The surface of the ANR family transcriptional regulator from Serratia fonticola that this nanobody covers is largely helical, with aromatic and aliphatic side chains set among charged ones. The effects of mutations on binding are judged in silico, so every structure and outcome here is computed rather than measured.

Target sequence: MLTYIEYAESAASLEKSRLFRDAASDWSRAASAARTPVNREWASIRAAYCNHAIHRPQWFENRGPVF

Starting nanobody: QVKLEESGGGLVQAGGSLRLSCAASGRNLRLMVIGWFRQTPGKERELVAAIYLFFGETHYADSVKGRFTISRDNAKSTVYLQMNSLKPEDTAVYYCAAQHLVTLKTYWGPGTQVTVSS

Modelled complex:
């Protein structure tokens, strides 16, 4: 089992490559490995951000929101 | 669950500035992204700017980059849109919207009119 930092670094790298689905998975794994509530919340919200980012292109096409 | 109220709209001359406010109340605001949208008659609403409340990350439409700035004040649960160098084509009803990052549940404000005169 990897540490919080190892999952978080993997997730951050995937995020830079715009692999948001894979990044969200690794941020969720980081949250599960976190030993502090602060790290767990941060990573959990980052996973949610990455999942949202999968749909973000619809925001910028000058159409109604995906909302 | 989440309520949004816009304020700050009005009439302004071209080249002027205006600041819109979106007061948000409700649960799980840190799990939300808040966007400003605008709509003119006969057109679809378009995204103007958005901010992720927890991280502060922002996004802008190309037509407003460099002129508009979205920001947040977490203590007041309020999002601002500073609109500078306004043009007549910025005339629209501006809506604040909030979307939950996971469920995609969306809440809309009633809208505020911005009119930019020549």
């Amino acid at each position: 089992m990897l540490t919080y930092i190892e999952y978080a670094e993997s997730a951050a790298s995937l995020e830079k490559s715009r692999l948001f689905r894979d990044a969200a998975s690794d941020w969720s794994r980081a949250a599960s490995a976190a030993r502090t509530p602060v790290n767990r919340e941060w990573a959990s919200i980052r996973a949610a951000y990455c999942n949202h980012a999968i749909h973000r292109p619809q925001w910028f096409e000058n159409r109604g929101p995906v909302f | 669950q989440v309520k949004l109220e816009e304020s700050g709209g009005g009439l302004v001359q071209a080249g002027g500035s205006l600041r819109l406010s979106c007061a948000a109340s409700g649960r799980n605001l840190r799990l939300m992204v808040i966007g400003w949208f605008r709509q003119t008659p006969g057109k679809e609403r378009e995204l103007v700017a958005a901010i992720y409340l927890f991280f502060g990350e922002t996004h802008y439409a190309d037509s407003v980059k460099g002129r508009f700035t979205i920001s947040r004040d977490n203590a007041k649960s309020t999002v601002y849109l500073q609109m500078n160098s306004l043009k007549p084509e910025d005339t629209a009803v501006y809506y604040c919207a909030a979307q939950h990052l996971v469920t995609l549940k969306t809440y809309w404000g009633p809208g505020t009119q911005v009119t930019v005169s020549s």

Residues are numbered sequentially along each chain, not by an antibody scheme. Mutations are always in the nanobody, and each mutant is built on and compared with the template, the best design so far.

## Mutant 1: Phe54→Leu

Phe54, in CDR2, rests on the target's Trp42 and Ile45. The predicted consequence of Phe54→Leu is weakened binding. Leucine keeps only Ile45, and nearby contacts lapse, including the hydrogen bond from nanobody Glu57 to target Tyr49. The smaller side chain probably cannot span both partners.

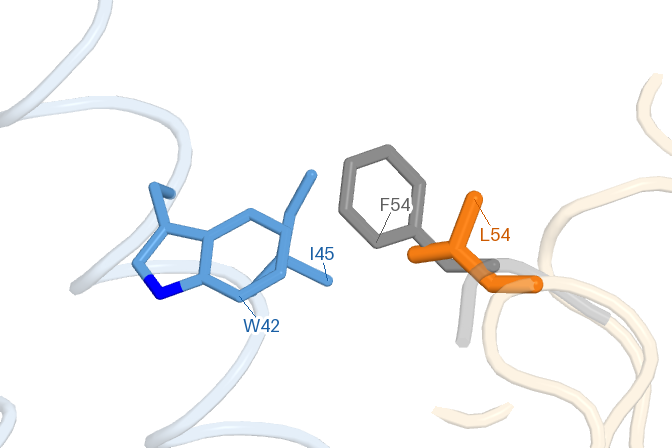
Phe54→Leu beside target Trp42 and Ile45, with the old side chain gray, the new one orange and target residues blue. In every panel, a dashed line is a polar contact in that particular model; the description keeps to bonds found in a majority of the models.

## Mutant 2: Phe54→Leu/Phe55→Leu

Next to Phe54, Phe55 lies against the target's Trp42, Ile45, Arg46 and Tyr49. Introducing leucine at both positions is expected to lower binding sharply. No reliable bound arrangement emerges, perhaps because these two rings together anchor CDR2.

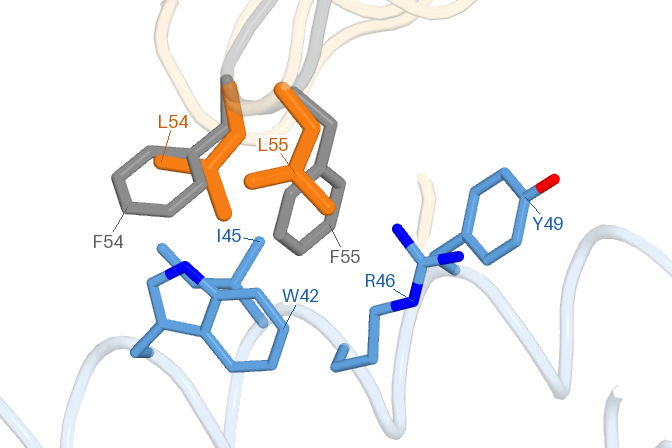
Phe54→Leu/Phe55→Leu, overlaid on the template's pose, with target Trp42, Ile45, Arg46 and Tyr49.

## Mutant 3: Phe55→Tyr

This mutation adds a hydroxyl to the ring lying between the target's Trp42 and Tyr49. Against the template, the mutant loses on predicted affinity. Tyrosine hydrogen-bonds to the target backbone at Trp42 and Arg46 but gives up Tyr49. The new bonds may not repay the lost packing and the cost of stripping water from a hydroxyl.

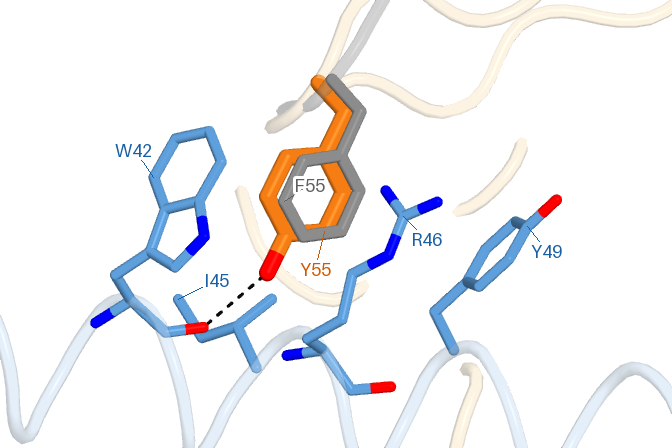
Phe55→Tyr with target Trp42, Ile45, Arg46 and Tyr49.

## Mutant 4: Phe54→Ile/Gln99→Phe

Phe54 covers target Trp42 and Ile45, while Gln99, in CDR3, hydrogen-bonds to target His52 and touches Phe67. The computed consequence is greatly weakened binding. The complex has no dependable geometry, so the loss of a ring cannot be separated from the loss of a polar partner.

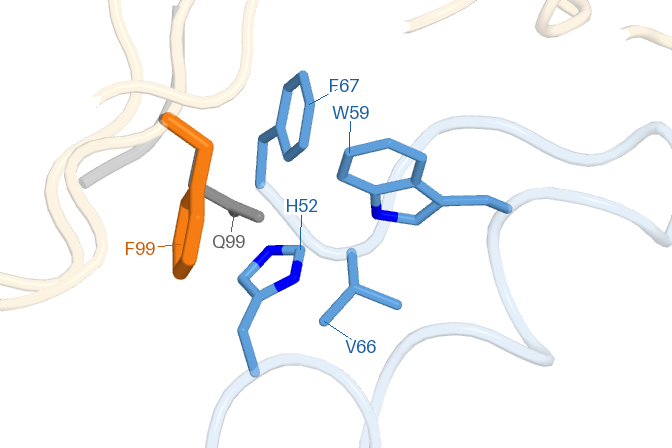
Gln99→Phe, overlaid on the template's pose, with target His52, Trp59, Val66 and Phe67.

## Mutant 5: Phe55→Tyr/Leu101→Thr

The tyrosine at 55, where phenylalanine reaches from target Trp42 to Tyr49, is joined by a mutation of CDR3's Leu101, which contacts target Ala48 and His52. Introducing both should, by prediction, lower binding steeply. The nanobody's placement becomes uncertain. Tyrosine alone costs less, suggesting that a small polar residue at 101 adds to the damage.

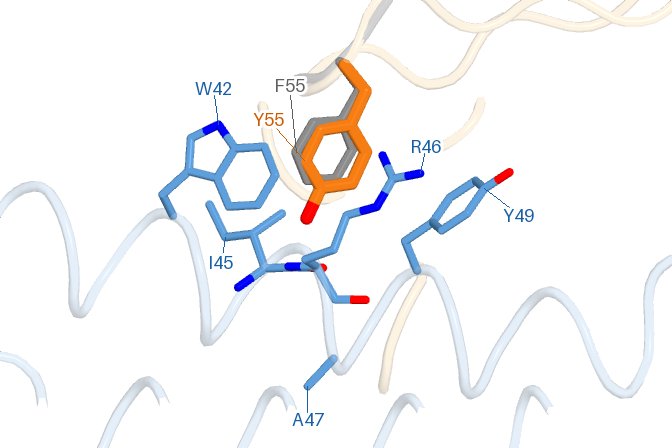
Phe55→Tyr, overlaid on the template's pose, with target Trp42, Ile45, Arg46, Ala47 and Tyr49.

## Mutant 6: Leu101→Val/Val102→Ile

Leu101 sits on the target's Ala48 and His52, and its neighbour Val102 only grazes Ala48. The template beats this mutant on modelled affinity. The nanobody shifts: Val101 meets Tyr49 and His52, Ile102 takes over Ala48, and Arg30 leaves target Ile45. The redistributed bulk apparently fits less well.

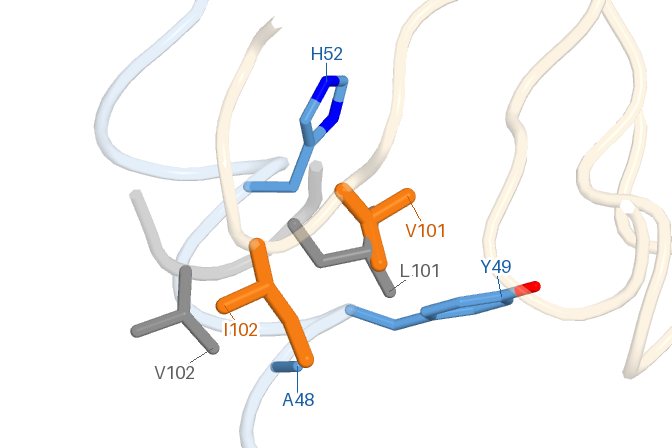
Leu101→Val/Val102→Ile with target Ala48, Tyr49 and His52.

## Mutant 7: Phe54→Met/Glu57→Tyr

Both sites are in CDR2, where Phe54 contacts target Trp42 and Ile45, and Glu57 leans on and hydrogen-bonds to target Tyr49. The predicted consequence is much weaker binding. With no trustworthy pose, contacts cannot show which mutation is responsible.

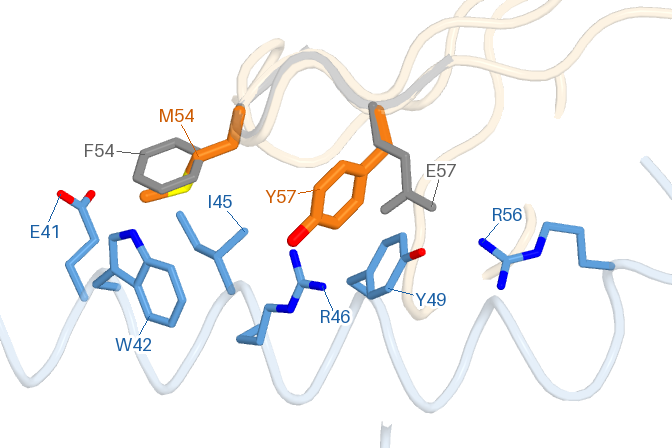
Phe54→Met/Glu57→Tyr, overlaid on the template's pose, with target Glu41, Trp42, Ile45, Arg46, Tyr49 and Arg56.

## Mutant 8: Tyr52→His/Ala97→Thr

Tyr52, in CDR2, touches the target's Tyr49 and His52 and hydrogen-bonds to the latter, while Ala97, in CDR3, meets target Phe67. Introducing this pair is expected to lower binding. In a shifted pose, the new histidine retains only Tyr49 and Thr97 lies on target Trp59. Nanobody Phe55 also loses Tyr49, so a loosened CDR2 may be to blame.

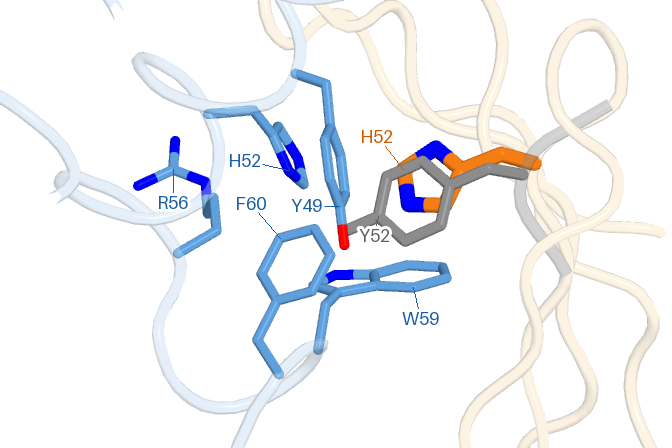
Tyr52→His with target Tyr49, His52, Arg56, Trp59 and Phe60.

## Mutant 9: Arg30→Leu/Leu31→Phe

In CDR1, Arg30 forms a salt bridge with target Glu41, and both it and Leu31 contact target Ile45. Against the template, this mutant falls behind on predicted affinity. Phe31 reaches Ala48 as well as Ile45, but Leu30 scarcely meets the target. The extra nonpolar contact probably does not replace the ion pair.

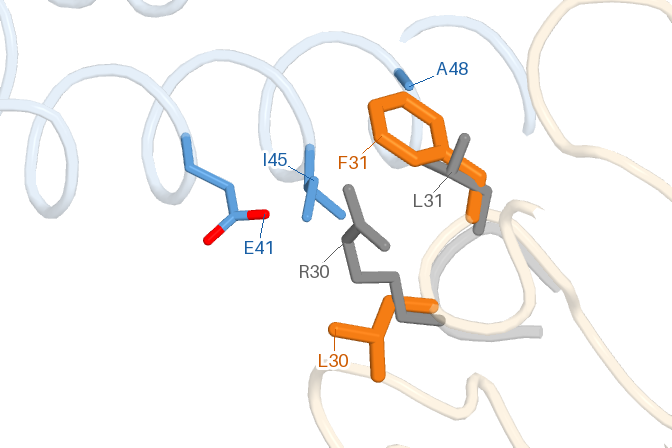
Arg30→Leu/Leu31→Phe with target Glu41, Ile45 and Ala48.

## Mutant 10: Val102→Thr

Val102 makes only glancing contact with target Ala48. The computed consequence of Val102→Thr is essentially preserved binding, and the template stays. Threonine, similar in shape, settles against Ala48, suggesting that this peripheral site tolerates a hydroxyl.

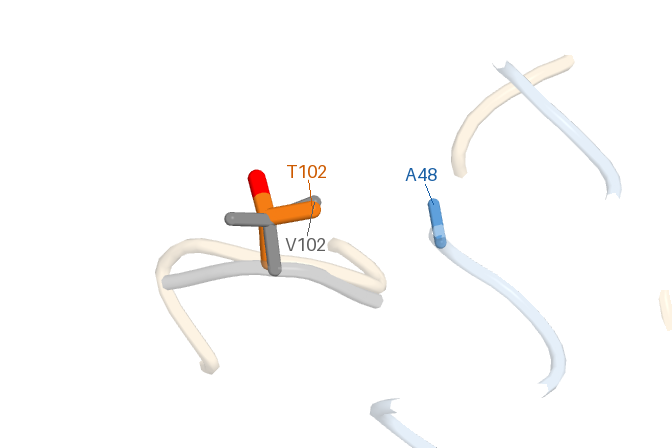
Val102→Thr with target Ala48.

## Mutant 11: Phe55→Trp

Here the ring against target Trp42, Ile45, Arg46 and Tyr49 is enlarged. Introducing tryptophan is predicted to lower binding. It keeps all those partners, but nanobody Phe54 loses Trp42 and Glu57 loses its hydrogen bond to Tyr49. The indole seems to fit at its neighbours' expense.

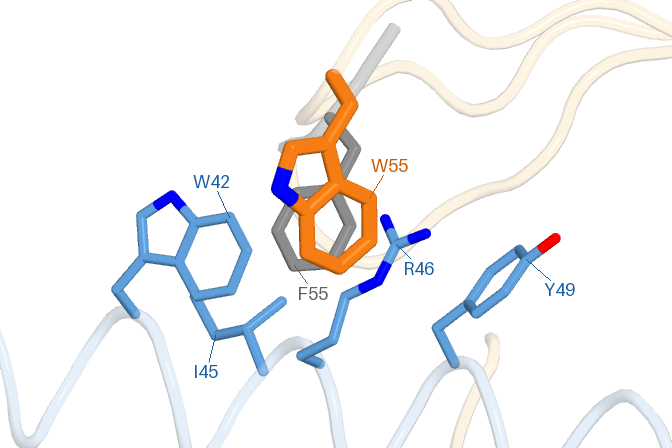
Phe55→Trp with target Trp42, Ile45, Arg46 and Tyr49.

## Mutant 12: Gln99→Asp/Leu104→Glu

In CDR3, Gln99 hydrogen-bonds to target His52 and touches Phe67, while Leu104 brushes target His52 and His55. Against the template, this mutant wins on predicted affinity by a wide margin and becomes the new template.

Both carboxylates form salt bridges with target Arg56. Asp99 also lies against and hydrogen-bonds to His52 and Trp59, while Glu104 does the same with His55 and adds a backbone hydrogen bond to Arg56. The nanobody moves, bringing its framework Phe37 onto target Gln58 and Trp59, while its Tyr52 leaves target His52. The likely explanation is that acids complement a patch rich in positive charge and hydrogen-bond donors, though neither mutation can be credited alone.

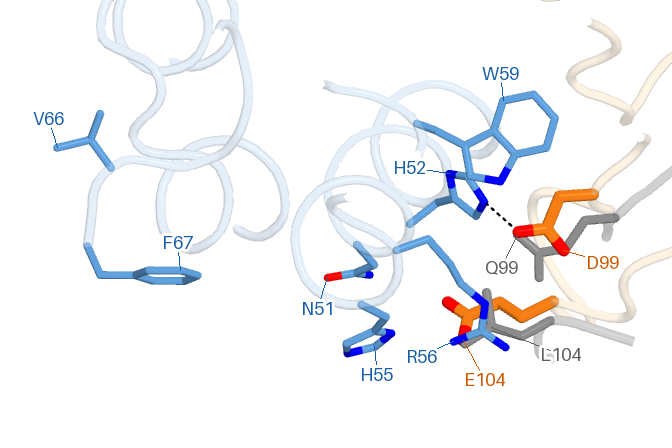
Gln99→Asp/Leu104→Glu with target Asn51, His52, His55, Arg56, Trp59, Val66 and Phe67.

## Mutant 13: Thr106→Ser

In the new template, CDR3's Thr106 just reaches target Arg56. The predicted consequence of Thr106→Ser is strengthened binding, and serine is carried forward with the two acids. It hydrogen-bonds to Arg56, perhaps because the hydroxyl orients more freely without the methyl group. There is a trade: Glu104 gains contact with target His52 but loses its salt bridge to Arg56.

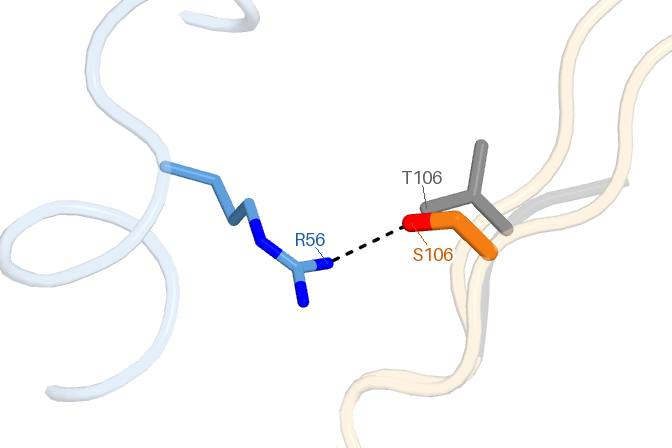
Thr106→Ser with target Arg56.

## Mutant 14: Ile34→Val/Ala97→Glu

Ile34, in CDR1, skims target Trp59, and Ala97 now sits against that ring. Introducing these mutations is expected to lower binding severely. Neither new residue holds a stable target contact, and nanobody Phe37 loses Gln58 and Trp59. A long, charged side chain probably suits this close nonpolar contact poorly, although Val34 may contribute.

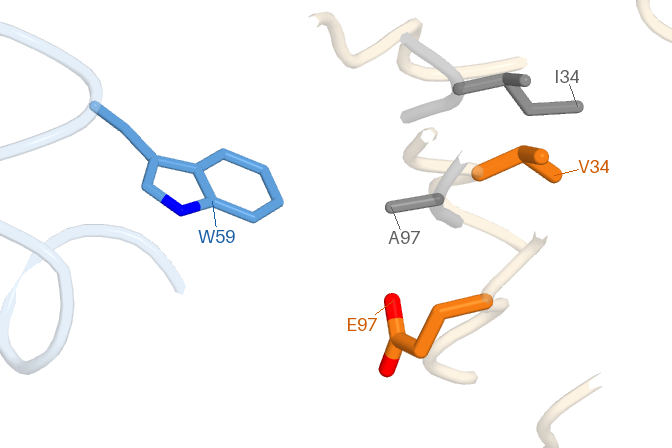
Ile34→Val/Ala97→Glu with target Trp59.

## Mutant 15: Val33→Thr/Tyr52→Phe

Val33, in CDR1, contacts target Trp59, and Tyr52 rests on target Tyr49. Against the template, the mutant loses heavily on computed affinity. Both contacts persist and Phe52 adds target Phe60, while the bond from Ser106 to target Arg56 disappears. These modest changes do not readily explain so large a drop.

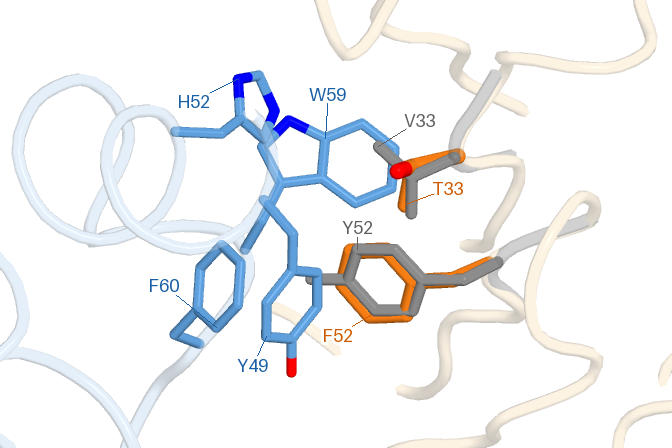
Val33→Thr/Tyr52→Phe with target Tyr49, His52, Trp59 and Phe60.

## Mutant 16: Arg30→Leu/Phe54→Leu

Arg30 pairs with target Glu41, and Phe54 now covers Glu41 as well as Trp42 and Ile45. The predicted consequence is greatly weakened binding. Leu30 finds no lasting partner and Leu54 keeps only Ile45. Losing both the ion pair and the ring probably loosens this end of the interface.

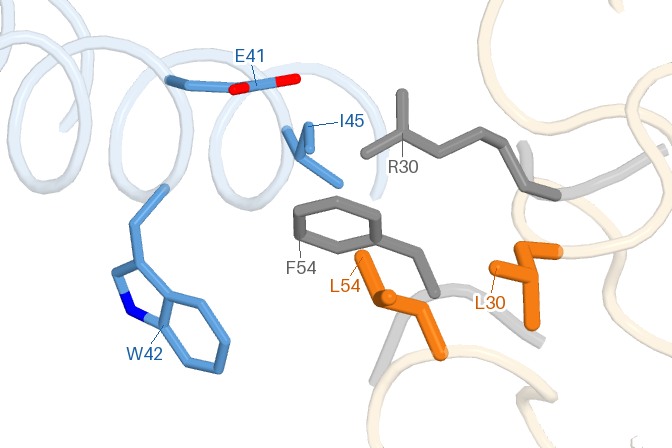
Arg30→Leu/Phe54→Leu with target Glu41, Trp42 and Ile45.

## Mutant 17: Gly35→Ser/Asp99→Ala

Gly35, in CDR1, lies at the edge of target Trp59, while Asp99 bonds to target His52, Arg56 and Trp59. Introducing this pair is predicted to lower binding drastically. Ser35 remains marginal, Ala99 barely reaches His52, and nanobody Phe37 and Ala97 both leave Trp59. Loss of the carboxylate's network is the likeliest cause, though an effect of serine cannot be excluded.

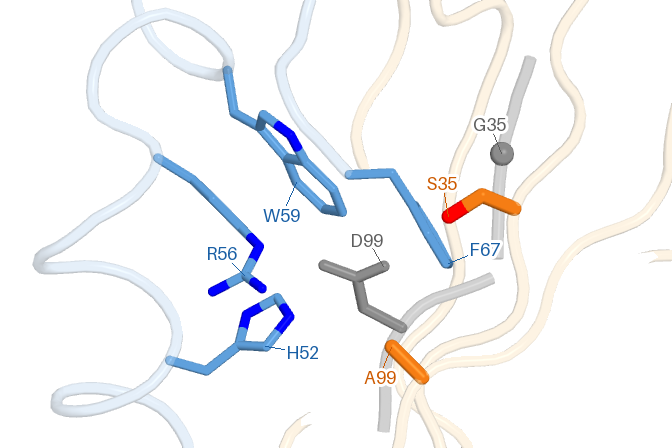
Gly35→Ser/Asp99→Ala with target His52, Arg56, Trp59 and Phe67.

## Mutant 18: Phe54→Thr

A small polar residue replaces the ring covering target Glu41, Trp42 and Ile45. Against the template, the mutant comes second on modelled affinity. Like leucine, threonine retains only Ile45, again suggesting that the position needs the reach of a ring.

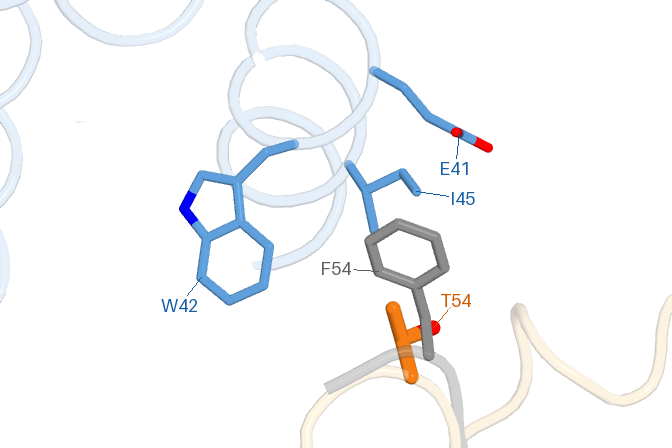
Phe54→Thr with target Glu41, Trp42 and Ile45.

## The resulting nanobody

The best design is mutant 13, carrying Gln99→Asp/Leu104→Glu/Thr106→Ser. Its interface is modelled with confidence, and it is predicted to bind far better than the starting nanobody.

Final sequence: QVKLEESGGGLVQAGGSLRLSCAASGRNLRLMVIGWFRQTPGKERELVAAIYLFFGETHYADSVKGRFTISRDNAKSTVYLQMNSLKPEDTAVYYCAADHLVTEKSYWGPGTQVTVSS

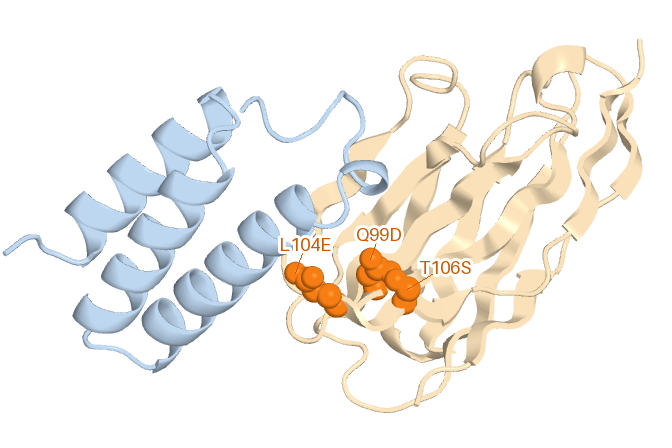
The final complex, with the target pale blue, the nanobody pale orange and side chains that differ from the start as orange spheres.

## What this target wants

The predictions favor aromatic packing at one end of the site and polar complementarity at the other. Around the target's Trp42, Ile45, Arg46 and Tyr49, they favor phenylalanine at nanobody positions 54 and 55, with Arg30 alongside to pair with target Glu41. Around the target's His52, His55 and Arg56, they favor acids at 99 and 104 and serine at 106.

The preferred design also surrounds target Trp59 with the nonpolar Val33, Phe37, Leu47, Ala50 and Ala97, and keeps Tyr52 on target Tyr49 and Leu101 on target His52, although none of these is tested alone. Position 102 accepts either valine or threonine.

The predictions disfavor smaller side chains at 54 and either a hydroxyl or a larger ring at 55. On the evidence of paired mutations, they also argue against removing the charge at 30 or 99, or placing one at 97. An added hydrogen bond or contact does not by itself improve predicted binding, especially when existing contacts are lost in exchange.